Scientist: The target is Mitomycin resistance protein from the Terrabacteria group, perhaps just one domain of it: MHDDNLRQLTTIPNVGPAIARRLLRLGITSPAGLRDQDPEDLFVRCSLLAGHPEDPCLLDTLRAAVDVANGEPPRPWWHYSRERKLSRI
The binder is a 92-residue minibinder, and its starting design is: SRKEYEVSYADGGGTVRVRAVLDRDGDRLSVTIYDADTNRELLSVVADISNLPPDNVLSLSRFSLNGEEYRAYYIRPSDEIQVARVPRRKSQ

In silico complex, binder last:
Amino acid sequence: MHDDNLRQLTTIPNVGPAIARRLLRLGITSPAGLRDQDPEDLFVRCSLLAGHPEDPCLLDTLRAAVDVANGEPPRPWWHYSRERKLSRI
Amino acid sequence: SRKEYEVSYADGGGTVRVRAVLDRDGDRLSVTIYDADTNRELLSVVADISNLPPDNVLSLSRFSLNGEEYRAYYIRPSDEIQVARVPRRKSQ
Repeated sequence: MHDDNLRQLTTIPNVGPAIARRLLRLGITSPAGLRDQDPEDLFVRCSLLAGHPEDPCLLDTLRAAVDVANGEPPRPWWHYSRERKLSRI
Repeated sequence: SRKEYEVSYADGGGTVRVRAVLDRDGDRLSVTIYDADTNRELLSVVADISNLPPDNVLSLSRFSLNGEEYRAYYIRPSDEIQVARVPRRKSQ
């Protein structure tokens, strides 16, 4: 059921119901479904479905979620925001 | 069914224009992308969308235009093509 999928997805750090619903639209039904995904590609697909560019914080959350799904230890939220801003100097 | 139209993409790095040809026959999707200015073929891909959920976006192949890399996307809810620039990675 989609309710079970949402419950599983919201166990991901910083992923709440709104982000979990975005992942469901993309066919990602569990945290394992994020393994080896490209978070920039996920962000573009979310933005295309929304009809407008999504908030950059969504990209930060997606990068964190994919790292955890790939077996990385969780990092503080601000790590991804800082990395994104430095890469854009 | 066959659609043909111009697609624009713009960001801080500029604007690109391509012409997209989208030919859908049931679950078979054929997409060709042309440079809108020169009519040079940039991408030709066939995809099977039988397992693509109706609210989903399918990531297609990358192509190069004007020294930058782009990716084409099929947006199933609207049955249309969009393109977006692929940012360069530092590790290159």
Where does the binder sit, and what holds it there?

Colleague: All of this, structures and binding outcomes alike, comes from computer models, not from experiments. In the modelled complex, the binder's strands 5 to 7 and nearby loops cover mostly helical target surface. Target L26, V44, L48 and L49 offer greasy contacts. Around them lie acidic residues (D38, E40, D41, D67, E83) and basic ones (R25, R45, R63). On the binder, V57 lies against R45, L48 and L49, and its backbone hydrogen-bonds to R45. Y73 hydrogen-bonds to D41 and rests on V44, R45 and L48. R71 forms a salt bridge with D41, and S59 a hydrogen bond to it. I75 and Q82 touch L48, P77 touches L49, and A84 touches V44. The N56 side chain hydrogen-bonds to R45 and to the backbone of L26, while R89 pairs with E40.

Scientist: The first trial puts V45L on strand 4 and S61P on strand 5. Is binding predicted to be better after V45L/S61P, or not?

Colleague: Not better; the prediction is essentially unchanged, so the starting design remains the parent. Neither position touches the target before or after. Binder R62 gains a salt bridge with target D38, but no clear benefit shows.

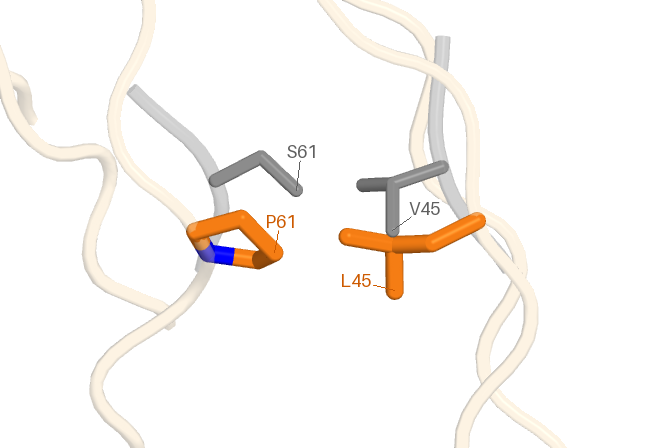
V45L and S61P, with old side chains gray and new ones orange; no target residue, blue in these close-ups, is near enough to be drawn. Only one of the repeated predictions is pictured each time, with dashes for its possible hydrogen bonds; some don't hold up in repeat predictions, and the text doesn't count them.

Scientist: Next is T15N on strand 2 with D55V in the loop before strand 5. Does the T15N/D55V variant represent a predicted improvement in binding to the target?

Colleague: Yes, a predicted improvement, and it becomes the parent. Residue 15 is away from the target in both versions. D55 makes only slight contact with target R25 and L49, whereas V55 lies against L26. A nonpolar side chain plausibly suits that leucine better than an acid does, though the two mutations are not separated. R71 also rests against D41 now.

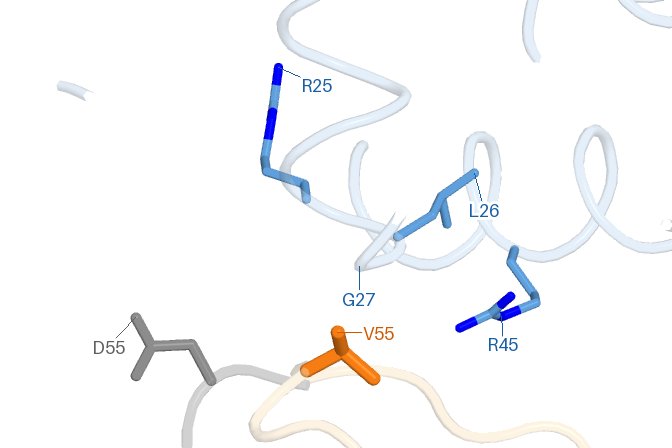
D55V, with the old binder laid onto the new pose, near target R25, L26, G27 and R45.

Scientist: Now two strand residues at the center of the interface: V57A/Y73L. We would like to know, if possible, whether this variant should be considered a predicted downgrade from the parent.

Colleague: Yes, a large predicted downgrade; the parent stays. V57 covers R45, L48 and L49, and Y73 combines a hydrogen bond to D41 with contact to V44, R45 and L48. With both changed, the model gives no trustworthy placement, so new contacts cannot be read. Alanine is smaller than valine, and leucine lacks tyrosine's hydroxyl, so lost contact and lost polarity may both matter. This trial cannot apportion the blame.

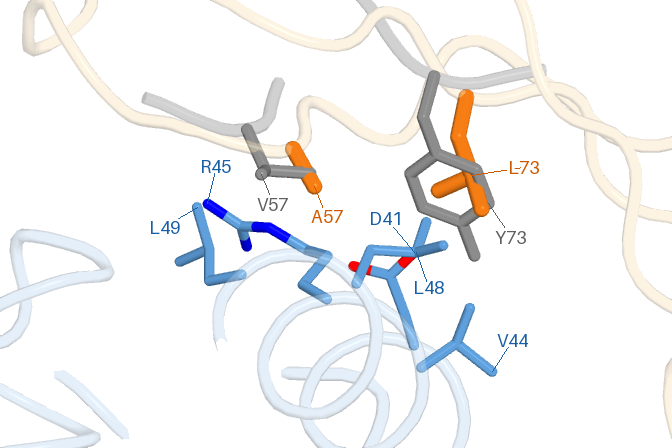
Y73L and V57A, near target D41, V44, R45, L48 and L49.

Scientist: Suppose R85S on strand 7 and R89P in the loop after it were present. Would this binder become a poorer predicted binder of the target?

Colleague: Yes, a poorer one by prediction, and the parent is kept. In the parent, R89 forms salt bridges with target D67 and E83, although it also sits near the like-charged R63. P89 touches nothing, and S85 gives up a slight contact with V44. The binder also settles differently on the target, and R71 no longer rests on D41. Losing positive charge beside acids is a plausible cause, but the shift clouds it.

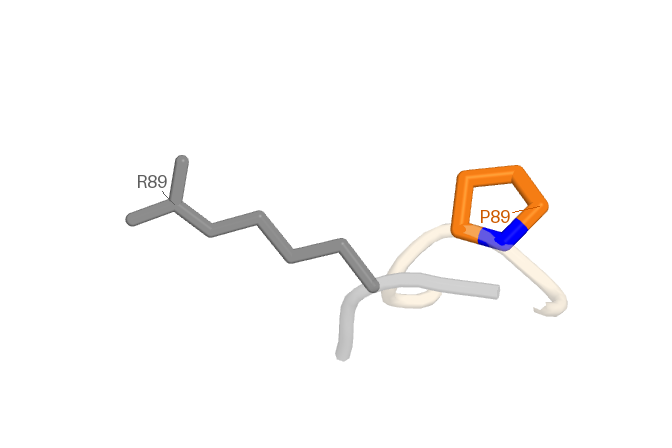
R89P, with the old binder laid onto the new pose; no target residue is near enough to be drawn.

Scientist: Position 57 again, with a larger nonpolar residue, and 89 with a small one: V57L/R89A. Is predicted binding better, or not?

Colleague: Not. It's far worse in the predictions, so the parent is unchanged. The parent's V57 contacts with R45, L48 and L49, and R89's salt bridges with D67 and E83, have no readable replacement, because the modelled placement is unreliable. Leucine may be too bulky for the space valine fills, but R89A removes a charge at the same time.

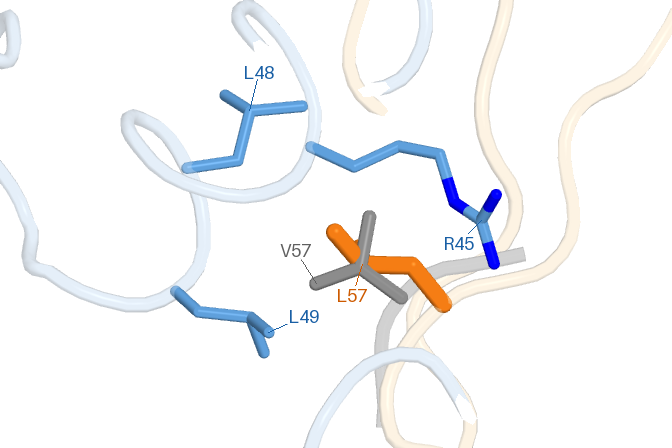
V57L, near target R45, L48 and L49.

Scientist: Then A84G on strand 7 and V86I in the following loop. Does A84G/V86I represent an improvement in predicted binding?

Colleague: No, a large predicted regression; the parent stays. A84 makes slight contact with V44 and V86 lies against E40. G84 and I86 keep neither contact, and the whole binder shifts on the target. These small nonpolar changes may disturb how this edge fits, but which one matters is unresolved.

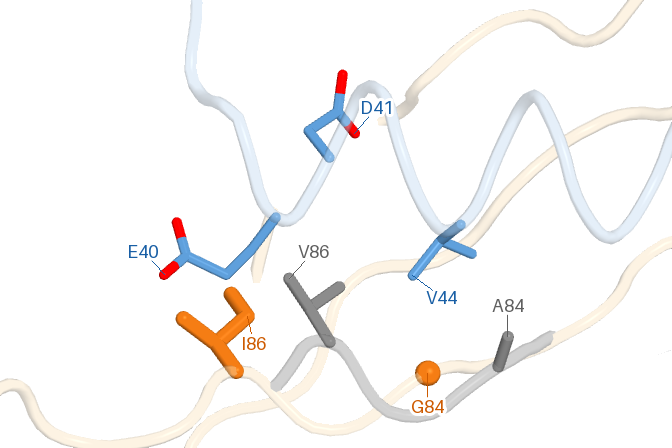
V86I and A84G, near target E40, D41 and V44.

Scientist: V57I adds a little bulk at 57, and P87L changes the loop. Should V57I/P87L be considered a predicted downgrade from the parent?

Colleague: Yes, a predicted downgrade, though a less severe one than V57L/R89A, and the parent stays. I57 still touches R45, L48 and L49, but its backbone hydrogen bond to R45 is gone. L87 keeps contact with E40 and trades L59 for F43 and V44, while N56 gains L49. More greasy contact therefore doesn't help here; the lost hydrogen bond is one possible reason.

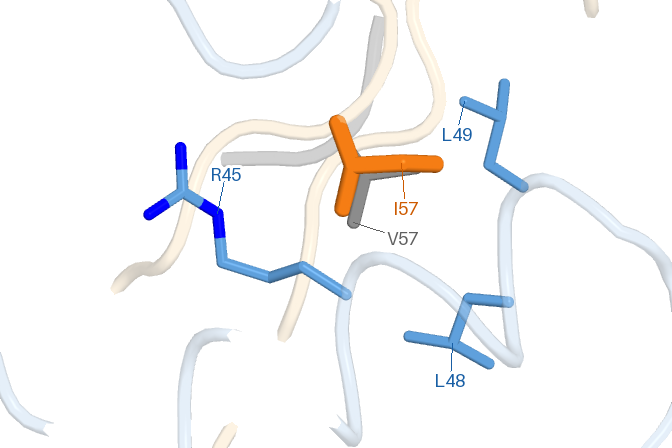
V57I, near target R45, L48 and L49.

Scientist: Suppose N56E, beside V57, and P87K were present. Would this become a poorer predicted binder?

Colleague: No, a better one by prediction, and it becomes the parent. N56 has only a marginal contact with L49 in the previous parent. E56 forms a salt bridge with target R25, and its backbone hydrogen-bonds to R25's backbone. Opposite charges offer a sensible explanation. V57 also reaches L26. K87 gives up P87's contacts with E40 and L59, and R71 no longer rests on D41, so the gain comes despite some losses.

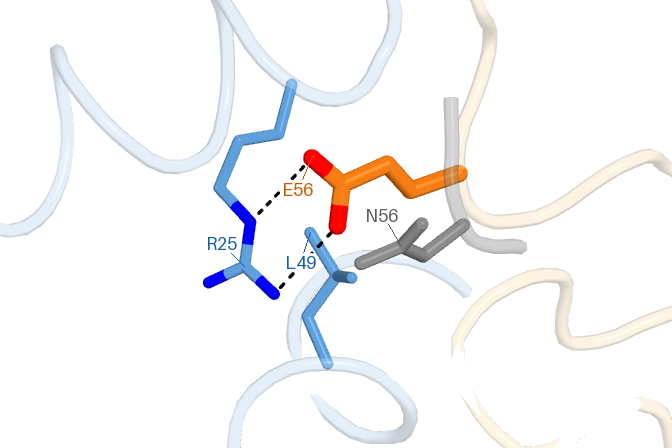
N56E, near target R25 and L49.

Scientist: Here is S64A on strand 5 with Y73V on strand 6. Is predicted binding better after S64A/Y73V, or not?

Colleague: Not. It's far worse by prediction; the parent remains. S64 has no target contact, while Y73 bonds to D41 and lies against D41, V44, R45 and L48. The variant has no dependable modelled placement. Valine lacks both the ring and the hydroxyl, which makes Y73V the likelier culprit, though not a proven one.

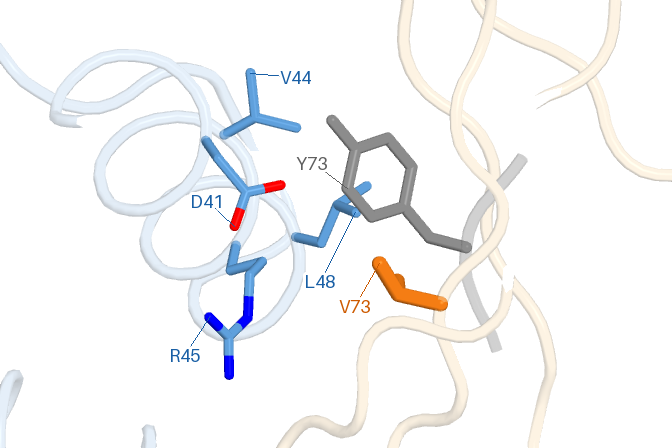
Y73V, near target D41, V44, R45 and L48.

Scientist: Two loop residues now, N51S/L52V. Does the variant represent a predicted improvement?

Colleague: Yes, a predicted improvement, and it is the new parent. Neither residue touches the target before or after. The one reported gain is K90 resting against target S87. The contacts don't really explain the result.

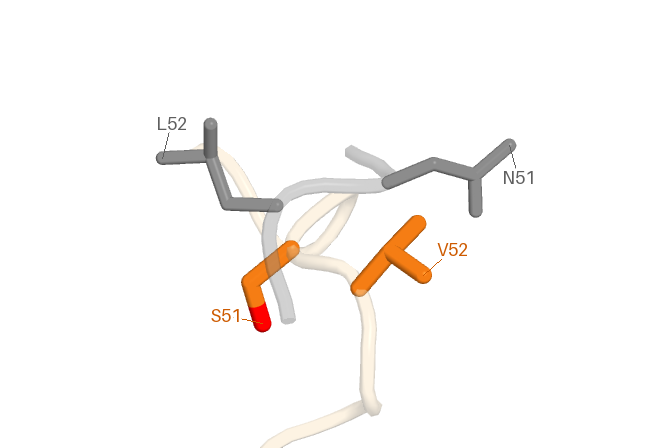
N51S and L52V; no target residue is near enough to be drawn.

Scientist: R71N removes a charge on strand 6, and K87N another in the loop. Is R71N/K87N a predicted downgrade from the parent?

Colleague: Yes, a predicted downgrade, so the parent stays. R71's salt bridge with D41 becomes a hydrogen bond from N71, and K87's slight contact with E40 disappears. E56 gains L49 and R62 gains a salt bridge with D38, but S59 loses its hydrogen bond to R45 and K90 leaves S87. Less positive charge facing these acids fits the decline, with the share of each mutation unknown.

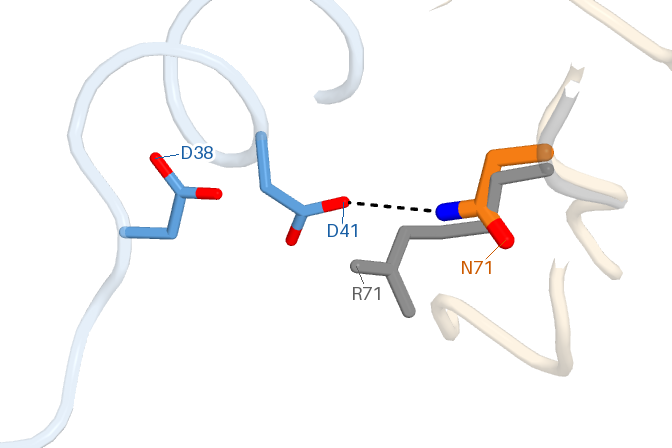
R71N, near target D38 and D41.

Scientist: Suppose I75L on strand 6 and K90Y near the end of the chain were present. Would this be a poorer predicted binder?

Colleague: No, about as good as before by prediction; the parent is kept. L75 still rests on L48, as I75 does, and both are nonpolar. Y90 swaps K90's contact with S87 for a faint one with I89.

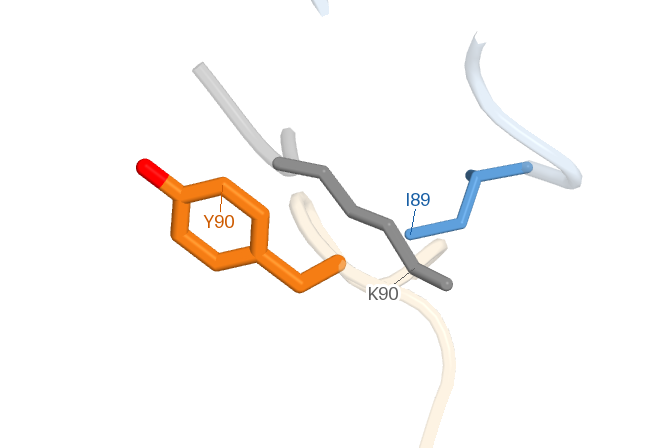
K90Y, with the old binder laid onto the new pose, near target I89.

Scientist: Next, E56A/Y73N, which touches two contact positions. Is predicted binding better, or not?

Colleague: Not. It's far worse in the predictions, and the parent stays. The parent has E56 paired with R25, and Y73 bonded to D41 and lying over V44, R45 and L48. The variant's placement can't be trusted. Asparagine is polar but has no aromatic ring, so polarity alone may not replace tyrosine. E56A is a confounder.

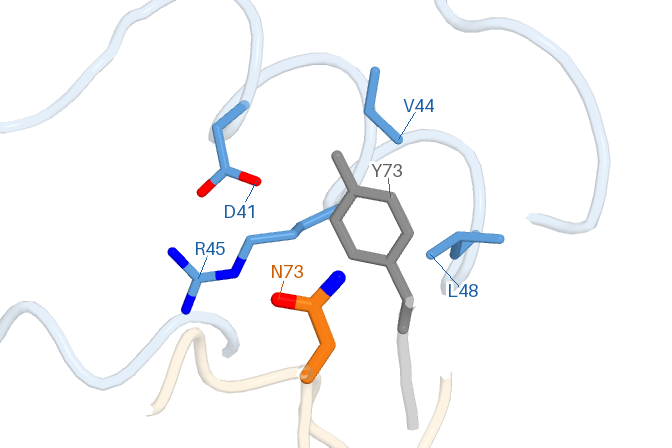
Y73N, near target D41, V44, R45 and L48.

Scientist: S30R is on strand 3 and Q82F on strand 7. Does S30R/Q82F represent a predicted improvement?

Colleague: No, a large predicted regression; the parent stays. Residue 30 touches nothing in either version, and F82 still rests on L48 as Q82 does. V57 loses L26 and K90 loses S87. Those changes don't clearly account for so large a drop.

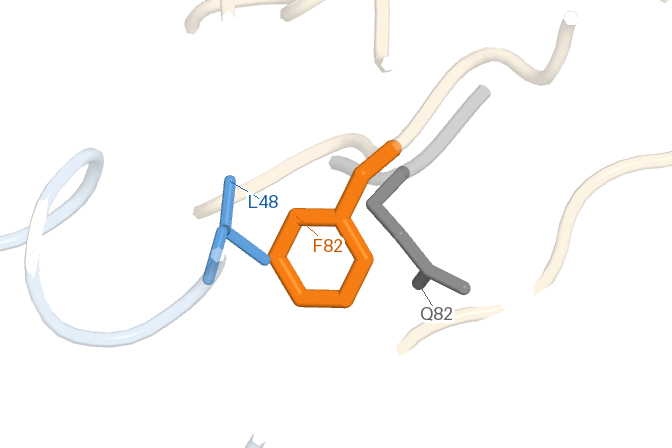
Q82F, near target L48.

Scientist: At the tail, R89N/K90G. Should this be considered a predicted downgrade from the parent?

Colleague: No, essentially a lateral move by prediction, and the parent stays. R89 now has a salt bridge with D67 but also crowds the like-charged R63. N89 has just a light contact with S87, and G90 loses K90's contact there. Relief from R63 might offset the lost salt bridge.

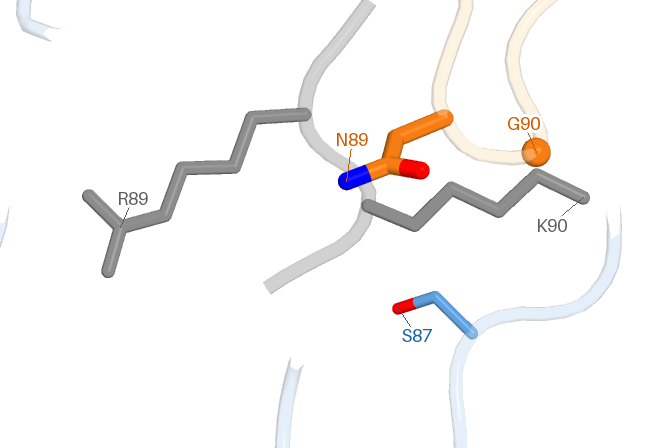
R89N and K90G, with the old binder laid onto the new pose, near target S87.

Scientist: Suppose V57E and S91N were present. Would this be a poorer predicted binder?

Colleague: Yes, a much poorer one by prediction; the parent is unchanged. V57 touches L26, R45, L48 and L49, and S91 touches nothing. No reliable placement emerges for the variant. A charged side chain among three leucines is a poor match, even with R45 nearby, so V57E is the likelier cause.

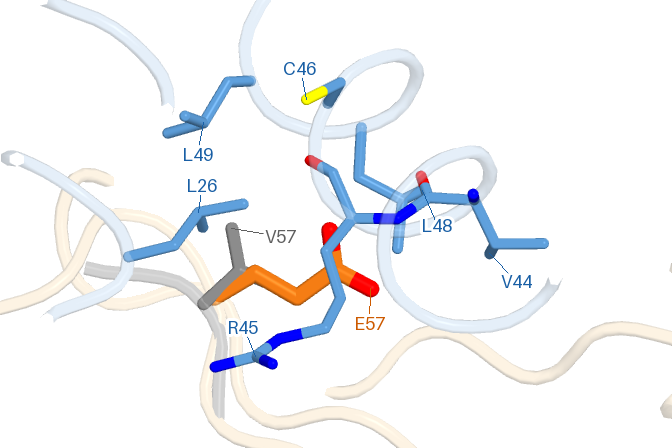
V57E, laid onto the earlier design's pose, near target L26, V44, R45, C46, L48 and L49.

Scientist: E56K reverses a charge, and I75V trims strand 6. Is predicted binding better after E56K/I75V, or not?

Colleague: Not. It's worse by prediction, so the parent stays. K56 keeps the backbone hydrogen bond to R25 and adds contact with L49, but loses the salt bridge. V75 still touches L48. R62 pairs with D38 and R71 rests on D41, while V57 loses L26. Lysine facing arginine puts like charges together, a plausible reason, though I75V is not excluded.

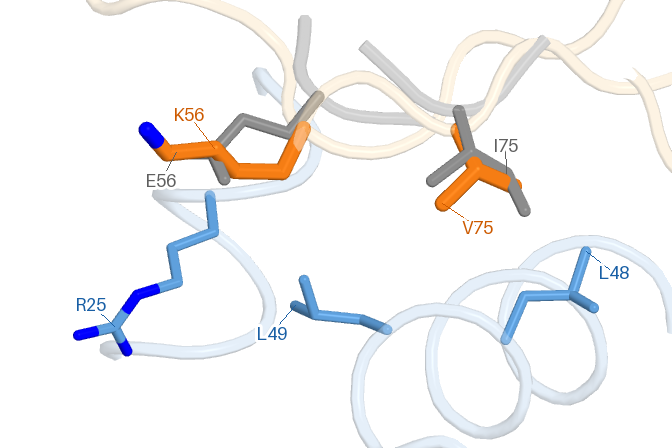
E56K and I75V, near target R25, L48 and L49.

Scientist: V57T and K90S. Does this variant represent a predicted improvement?

Colleague: No, a large predicted regression, and the parent is kept. T57 retains the backbone hydrogen bond to R45 and adds another hydrogen bond to it, yet loses L26 and L48. S90 has only a light contact with S87. E56 and P77 gain L49, while S59 loses its hydrogen bond to R45. Threonine is more polar than valine, which may suit the leucines less.

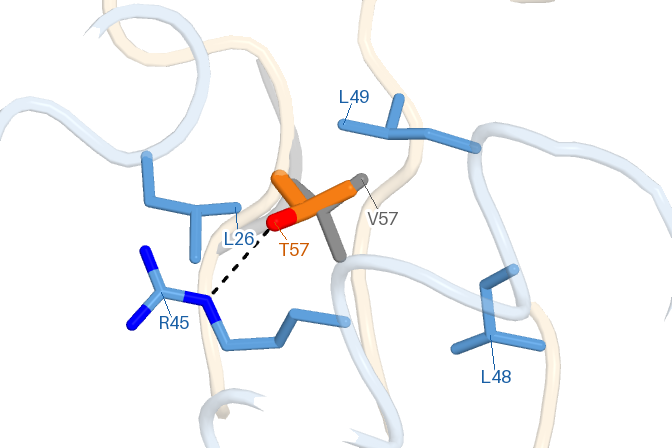
V57T, near target L26, R45, L48 and L49.

Scientist: And E56A/K90E: is it a predicted downgrade from the parent?

Colleague: No, essentially a lateral move by prediction; the parent stays. A56 loses the salt bridge with R25 but keeps the backbone hydrogen bond and some contact. E90 no longer touches S87. Neither lost contact appears essential, at least when both go together.

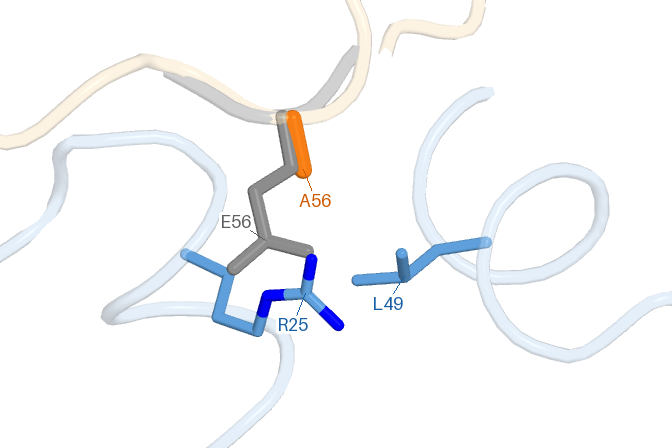
E56A, near target R25 and L49.

Scientist: Which design stands at the end, and how does it compare with the start?

Colleague: The parent from N51S/L52V stands, predicted to bind far better than the starting design. It carries T15N, N51S, L52V, D55V, N56E and P87K, and its modelled interface is confident. Its sequence is: SRKEYEVSYADGGGNVRVRAVLDRDGDRLSVTIYDADTNRELLSVVADISSVPPVEVLSLSRFSLNGEEYRAYYIRPSDEIQVARVKRRKSQ

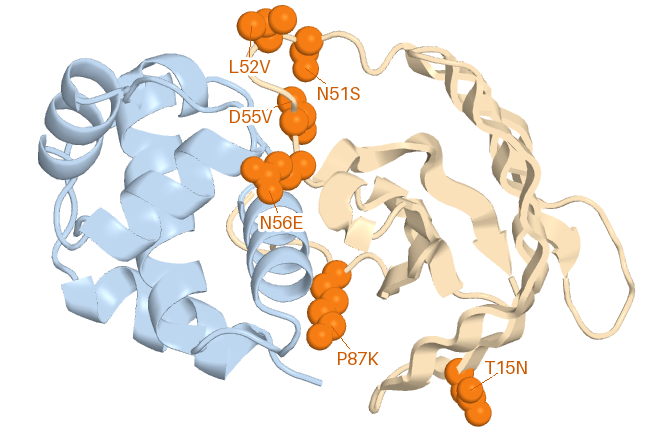
The whole final complex, with the target pale blue, the binder pale orange, and side chains that differ from the start shown as orange spheres.

Scientist: So what does this target want from a binder?

Colleague: The predictions favor a compact nonpolar residue at 57, against target L26, R45, L48 and L49. Alanine, leucine, isoleucine, threonine and glutamate all come out worse there, though always alongside a second mutation. They favor tyrosine at 73, where one side chain serves both D41 and the greasy surface around V44 and L48. Leucine, valine and asparagine all fail in company, and the asparagine case is telling because E56A is tolerated in another pairing.

Around that core, a nonpolar residue at 55 suits L26, and a positive charge at 71 suits D41. At 56, glutamate matches R25, but alanine does about as well in one pairing, so the safer lesson is to avoid a positive charge there. Position 75 accepts isoleucine or leucine against L48; valine is unsettled. The tail looks forgiving at 90, and at 89 asparagine passes where proline and alanine sit in losing pairs. Be wary of phenylalanine at 82 and of altering 84 and 86 together, though the causes there remain unclear.